The target was an MmcQ/YjbR family DNA-binding protein from the Terrabacteria group.

Target sequence: MAVTLEDVRAVALAFPETVEAPSGYGFGPTWRTRNGMFAWQRTPTEADLTQLSEQGRSWPDGDAIAVRTDGLDEKAALLETFPGVFFTIPHFEGWSSVLVRLDAIDATHLGEVLTDSWLLKAPKRVAAAWLAAHPER

Starting binder sequence: NKFRKRKEKRKKKNEEDQLADMMEEIDELLTGFIEFFKQVAKNGGNGKMTKEEREQFRSLMEQFLEVLSQ

Predicted complex (target, then binder):
């Protein structure tokens, strides 16, 4: 079942020491810890659209968010395994962040992706406490 | 568990990966900042930002300064 930005907000704000702020992209939300953003709404810039068009691509319909991954190998694996859910753009070349189509991801997968991204940005003691409280993860 | 082991492994990665992560965040904040002002310009007006726009601008600046303080 597809998710909405409100579903993303609910999951993100349940993480400790996480706040919502404006992203600048259509005044949409960013979710961040003191160490930086781990999820943010992303809309295409004119440059994004031009670069995608040069590749014969377009920005997918619906809302999208960006999340962090634990490196380029993990990003590539997500793109290869779930190409209808995750996408990337020329602006993100060389970066471990990846874009997520909210119309295509289900709630369980969204939770996993947001948790993985938040763990990368959570302060170390906070992440350790969270993992201790969620041993099945 | 898997997430703890990955976090420990990332902790041992070189400083180049950490710098790239920070530069990515700075880039996205700057790009978002530019898009914010494009939207303000499209909203028109007499050259003054609305209250809501001023609050968003302040928040974007605070986020940028927070990244630089890391």
């Amino acid at each position: 079942m597809a998710v909405t930005l409100e579903d993303v907000r609910a999951v993100a704000l349940a993480f400790p020491e996480t706040v919502e702020a404006p992203s600048g992209y259509g005044f949409g939300p960013t979710w961040r810890t003191r160490n930086g953003m781990f999820a943010w709404q992303r809309t295409p810039t004119e440059a994004d659209l031009t670069q995608l068009s040069e590749q014969g691509r377009s920005w997918p319909d619906g809302d999208a968010i960006a999340v962090r991954t634990d490196g380029l190998d993990e990003k590539a694996a997500l793109l290869e395994t779930f190409p209808g859910v995750f996408f990337t753009i020329p602006h993100f070349e060389g970066w471990s962040s990846v874009l997520v189509r909210l119309d295509a991801i289900d709630a369980t997968h969204l939770g996993e992706v947001l948790t993985d991204s938040w763990l990368l940005k959570a302060p170390k003691r906070v992440a350790a406490a969270w993992l201790a409280a969620h041993p099945e993860r | 568990n898997k997430f703890r082991k990955r976090k420990e492994k990332r902790k041992k990665k070189n400083e180049e990966d950490q710098l790239a992560d920070m530069m990515e965040e700075i880039d996205e904040l700057l790009t978002g900042f530019i898009e914010f002002f494009k939207q303000v310009a499209k909203n028109g007006g007499n050259g003054k930002m609305t209250k809501e726009e001023r609050e968003q601008f302040r928040s974007l600046m605070e986020q940028f300064l927070e990244v630089l303080s890391q």

All structures and effects on binding here were computational predictions, and none was measured.

The first mutant combined R4Q, R10Q, A20R and Q56V, and my guess from the prediction was that it bound far more strongly than the starting binder. In helix 2, R20 reached target W95, which alanine had not. In helix 3, V56 kept the glutamine's contacts with target P22 and F27, offering those rings a nonpolar partner. The helix 1 glutamines made no lasting contact. No single mutation could be credited, and all four entered the current lead.

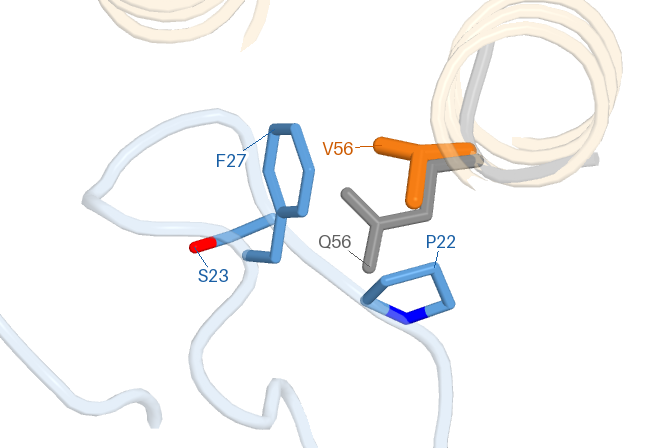
Q56V beside target P22, S23 and F27, with the old side chain gray, the new one orange and target residues blue. These views use one predicted model apiece and draw its polar contacts as dashes; only those that persist from model to model count as bonds in the text.

With E25N, E28Q, E53K and Q70H in place, the binder was predicted to fall far short of the current lead. In helix 2, E25 had formed salt bridges with target R68 and K121, and E28 with target R42. The neutral amides retained some hydrogen bonding but could not pair charges, a likely cost. K53 still touched target F27, while H70 lost the terminal glutamine's hydrogen bonds to the target backbone at R34 and N35.

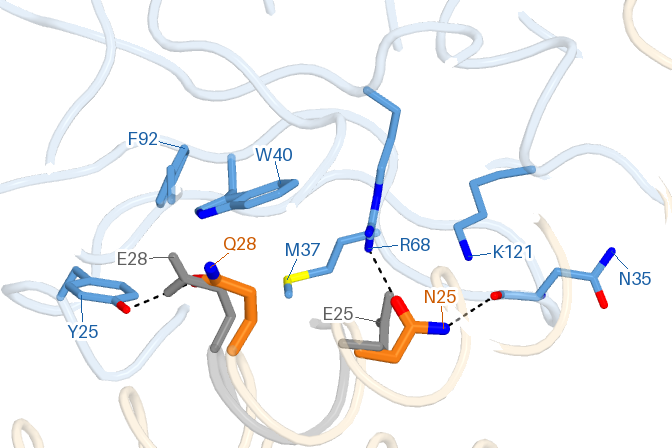
E28Q and E25N among target Y25, M37, W40, R68 and K121.

Next came E25V, T31L and S59F, which appeared in the model to impair binding severely. The binder could not be placed reliably, so its new contacts were unknown. Valine removed the charge facing target R68 and K121, and larger side chains replaced the small ones against target Y25 and P22. Lost charge or crowding could have been responsible.

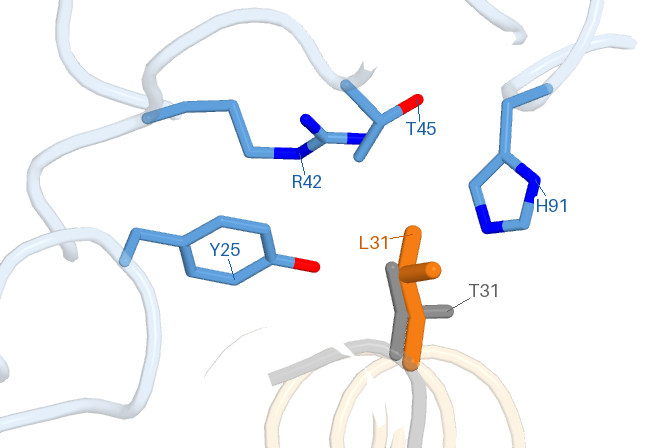
T31L near target Y25, R42, T45 and H91.

E25S, D27P, E35A and Q39V greatly weakened predicted binding. Again no dependable binding geometry emerged. Besides removing the E25 charge, this mutant replaced D27, a hydrogen-bond partner of target H91, with proline. Proline lacks a backbone amide hydrogen and may have distorted helix 2.

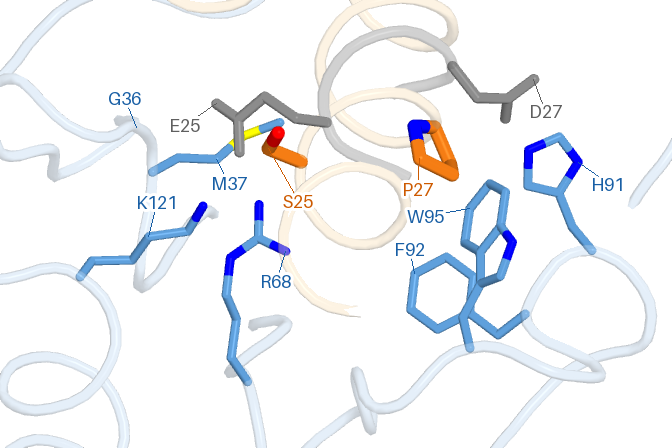
E25S and D27P laid onto the earlier design's pose, near target R68, H91, W95 and K121.

For L29I, E35A and V56L, I expected much weaker binding on the strength of the model. E35 had rested against target Y25 and T45, and alanine was too short to maintain either contact. I29 lost a marginal contact with target M37. L56 still met target P22 and F27, although nearby binder E53 left F27. Losing the long side chain at 35 was one plausible cause.

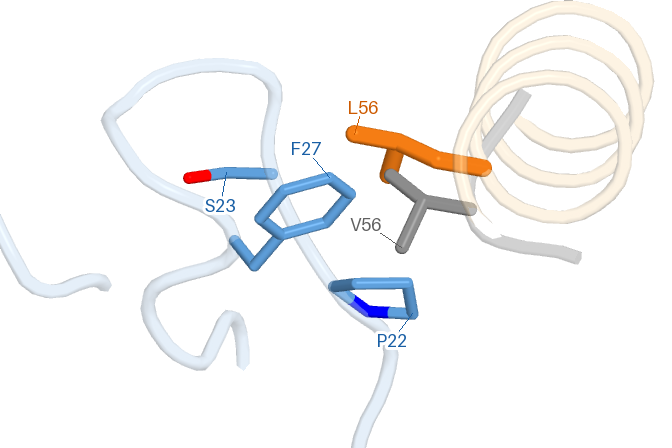
V56L beside target P22, S23 and F27.

Carrying F36Y, V56A and Q70H, the modeled binder performed far worse than the current lead. Y36 and A56 both left target F27 for target Y25, which lost its contacts with binder E28 and T31. H70 made no lasting contact. I inferred that the added hydroxyl or the smaller side chain had disturbed the fit around these aromatic rings.

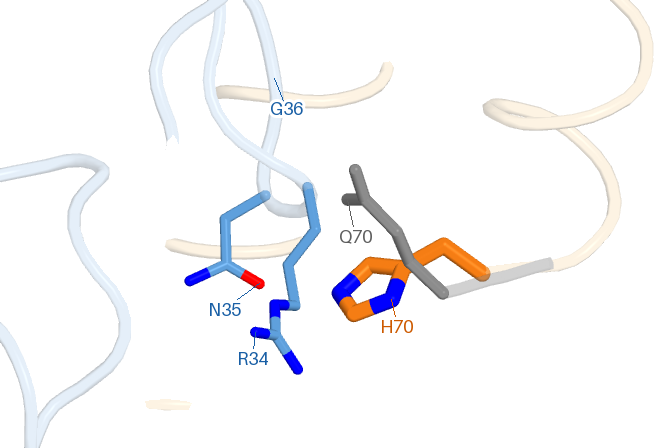
Q70H near target R34, N35 and G36.

Modeling D27W, L29V, Q39D and E66Q suggested that binding was about unchanged. The pose shifted. W27 lay against target H91 and hydrogen-bonded to it, and D39 gained a hydrogen bond to target Y25. However, V29 lost touch with target M37, Q66 gave up the salt bridge to target R32, and binder E28 and T31 left Y25. Gains and losses may have cancelled, and the current lead stayed.

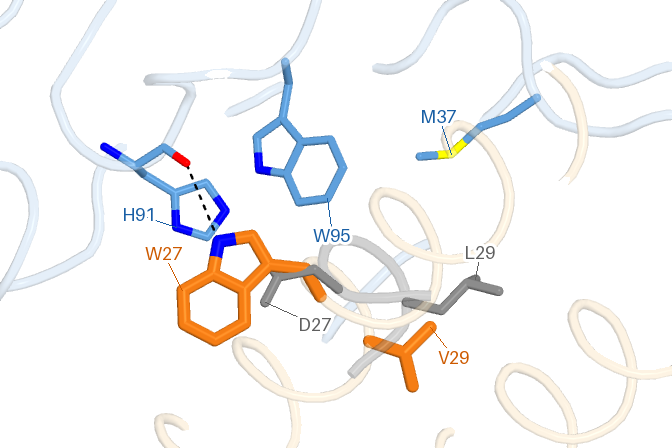
D27W and L29V near target M37, H91 and W95.

E25L, E28Q, V56I and L60M were predicted to weaken binding. L25 preserved contact with target G36 and M37, and Q28 with target M37, W40 and F92, but the salt bridges at both positions disappeared. I56 kept the valine's partners, and M60 moved from target S23 to G24. Filling the glutamates' space seemed insufficient without their charge.

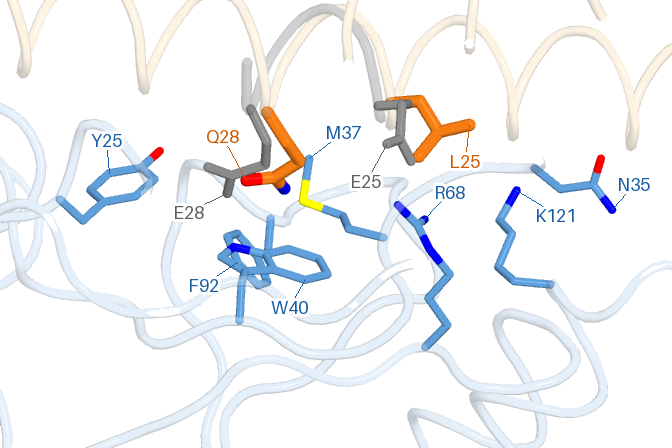
E28Q and E25L among target M37, W40, R68, F92 and K121.

My computational guess for D27H, G32M and E52K was stronger binding. G32, in helix 2, had only grazed target G24 and Y25. Methionine reached target S23, G24, Y25, M37 and W40, its flexible nonpolar chain apparently filling space that glycine left empty. H27 lay against target H91 and W95 and hydrogen-bonded to W95, while K52 retained contact with target F27. The three mutations joined the current lead together.

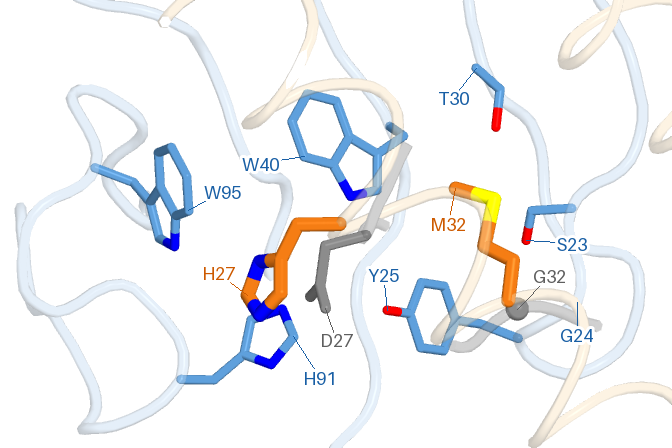
G32M and D27H among target S23, G24, Y25, W40, H91 and W95.

With R6I, K7Y and L19K, the binder underperformed the current lead in the prediction. None of these positions, in helices 1 and 2, held a target contact before or after. Hydrogen bonds from binder E24 to target S96 and from binder H27 to target W95 disappeared, but the contacts did not explain why.

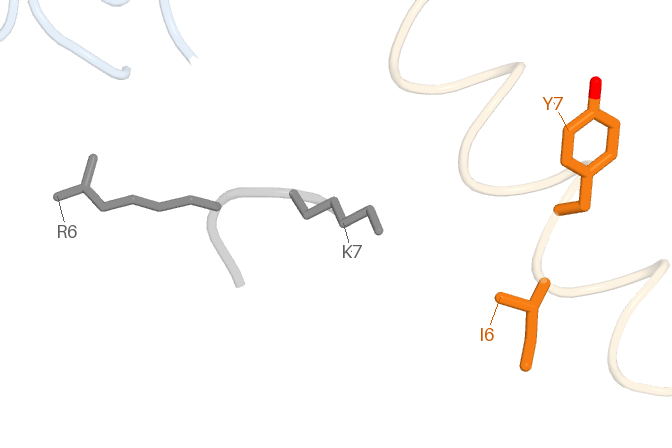
R6I and K7Y, with the old binder laid onto the new pose and no target residue near enough to draw.

The following mutant carried R20A, E25N, E35S and E66K, and modeled binding looked much poorer. N25 hydrogen-bonded to target R68 and K121 in place of the salt bridges. A20 lost the arginine's hydrogen bond to the target G94 backbone, S35 no longer reached target T45, and K66 lost the pairing with target R32. Both glutamate replacements facing basic residues probably reduced electrostatic attraction.

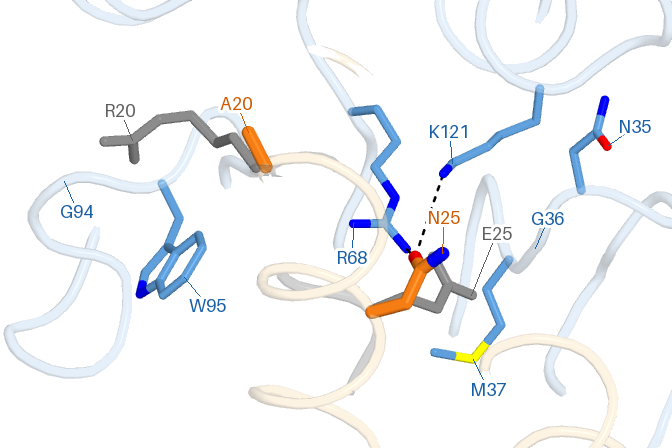
E25N and R20A near target M37, R68, G94, W95 and K121.

D21W, E24L, E25L and L60S sharply reduced predicted binding. The model gave no trustworthy placement. E24 had paired with target R68 and hydrogen-bonded to target S96 and S97, which a leucine side chain cannot do. Stripping the acidic patch from helix 2 likely left the target's basic residues without partners, and serine also removed nonpolar bulk from helix 3.

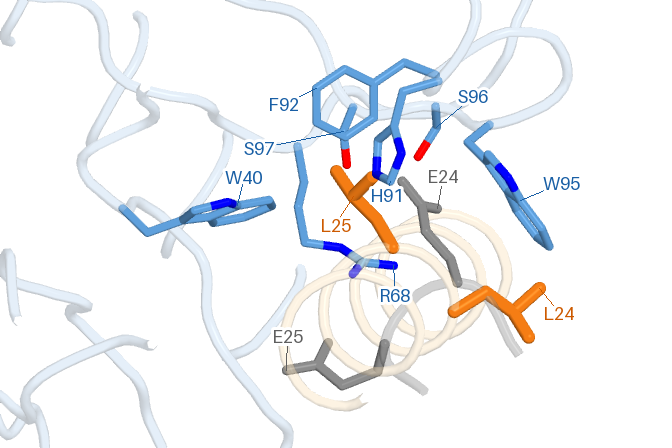
E24L and E25L laid onto the earlier design's pose, near target R68, W95, S96 and S97.

I judged from the model that H27V, V56M and Q63L weakened binding greatly. V27 lost target W95 and scarcely reached H91. M56 left target P22 and F27 for G24, while L63 stayed against target R32. Binder E24 and E28 also lost hydrogen bonds, suggesting that the changes had unsettled the wider interface.

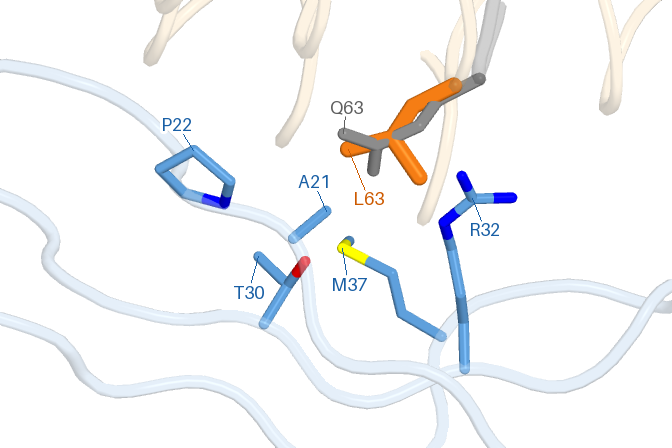
Q63L near target A21, P22, R32 and M37.

Once R6V, Q10Y, E24F and M32H were in place, the binder was computed to trail the current lead by a wide margin. Helix 1 gained contacts, V6 with target L131 and Y10 with target L119 and A127. But F24, although nestled against target W40 and W95, lost the salt bridge to R68 and the hydrogen bonds to S96 and S97. The more polar H32 lost target M37 and W40. These central losses probably outweighed the peripheral gains.

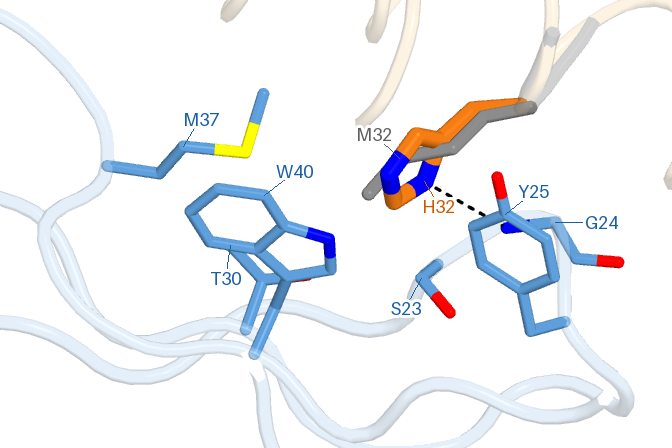
M32H among target S23, G24, Y25, M37 and W40.

In the model, Q10A, E28F, E35Q and Q63W appeared to impair binding. F28 sat among target W40, H91, F92 and W95, but sacrificed the glutamate's hydrogen bonds and its salt bridge to target R42. Q35 kept its partners, W63 added target M37, and A10 made no contact. Despite its aromatic lining, the site around position 28 seemed to prefer a carboxylate.

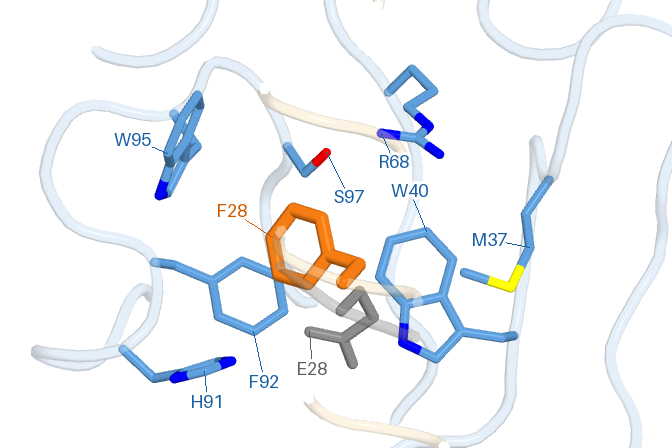
E28F among target M37, W40, H91, F92 and W95.

K13A, E25R, L29F and Q63H weakened predicted binding drastically. With no reliable placement, I could only infer the cause. R25 would have brought positive charge toward target R68 and K121, and F29 might have crowded target M37.

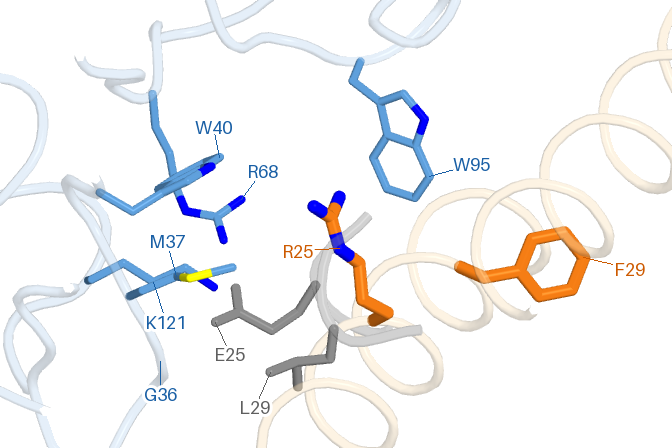
E25R and L29F near target M37, W40, R68 and K121.

For N1S, F3P, R6I and K7Y, the prediction led me to expect stronger binding. None of these positions had held a target contact in the current lead. Now P3 touched target L119, I6 lay against target D70, D116, L119 and L120, and Y7 against target K124, A127, A128 and L131. S1 remained free, while binder K2 gained salt bridges to target E74 and D116. R6I and K7Y had made no contact alongside L19K, so their fit depended on context. Proline, well tolerated at the start of a helix, may have helped seat helix 1. This mutant became the current lead.

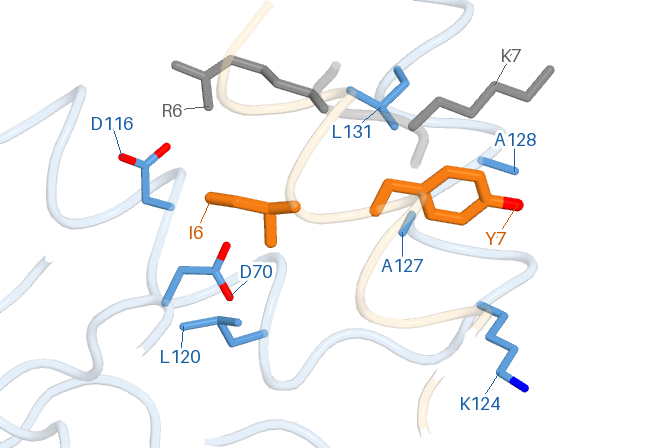
R6I and K7Y, with the old binder laid onto the new pose, near target D116, L120, K124, A127 and L131.

That mutant was the best overall, with a confidently modeled interface and predicted binding far stronger than at the start. It carried N1S, F3P, R4Q, R6I, K7Y, R10Q, A20R, D27H, G32M, E52K and Q56V.

Final binder sequence: SKPQKIYEKQKKKNEEDQLRDMMEEIHELLTMFIEFFKQVAKNGGNGKMTKKEREVFRSLMEQFLEVLSQ

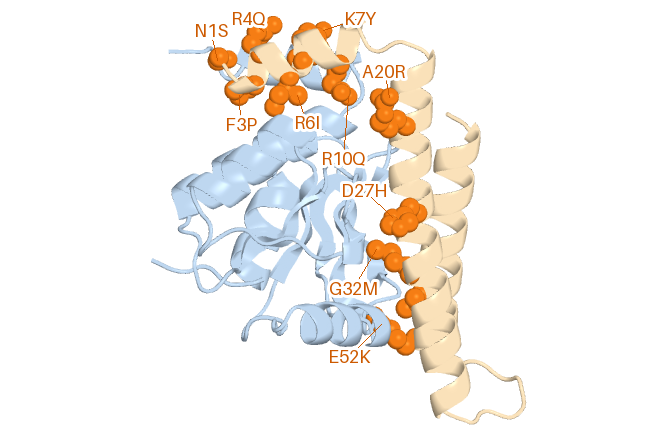
The final complex, with the target pale blue, the binder pale orange and side chains that differ from the start as orange spheres.

Although mutations were always tested in groups, the predictions favored a consistent pattern. Helix 2 carried the core of the interface through glutamates: E24 against target R68, S96 and S97, E25 against target R68 and K121, and E28 against target R42, Y25, W40 and H91. Around them, the predictions favored histidine at 27 by target H91 and W95, flexible nonpolar methionine at 32 by target M37 and W40, and the long E35 by target Y25 and T45. F36 and a compact valine at 56 suited target F27, with Q70 hydrogen-bonding to the target's R34–N35 loop. In helix 1, nonpolar I6 and aromatic Y7 suited the target's helical surface from L119 to L131 when accompanied by S1 and P3, with K2 meeting target E74 and D116.

The predictions argued most consistently against neutralizing or reversing the charge at 24, 25 or 28, even for extra nonpolar contact. They also disfavored mutants that shortened residue 35, resized V56, replaced Q63 or Q70, or put proline within helix 2.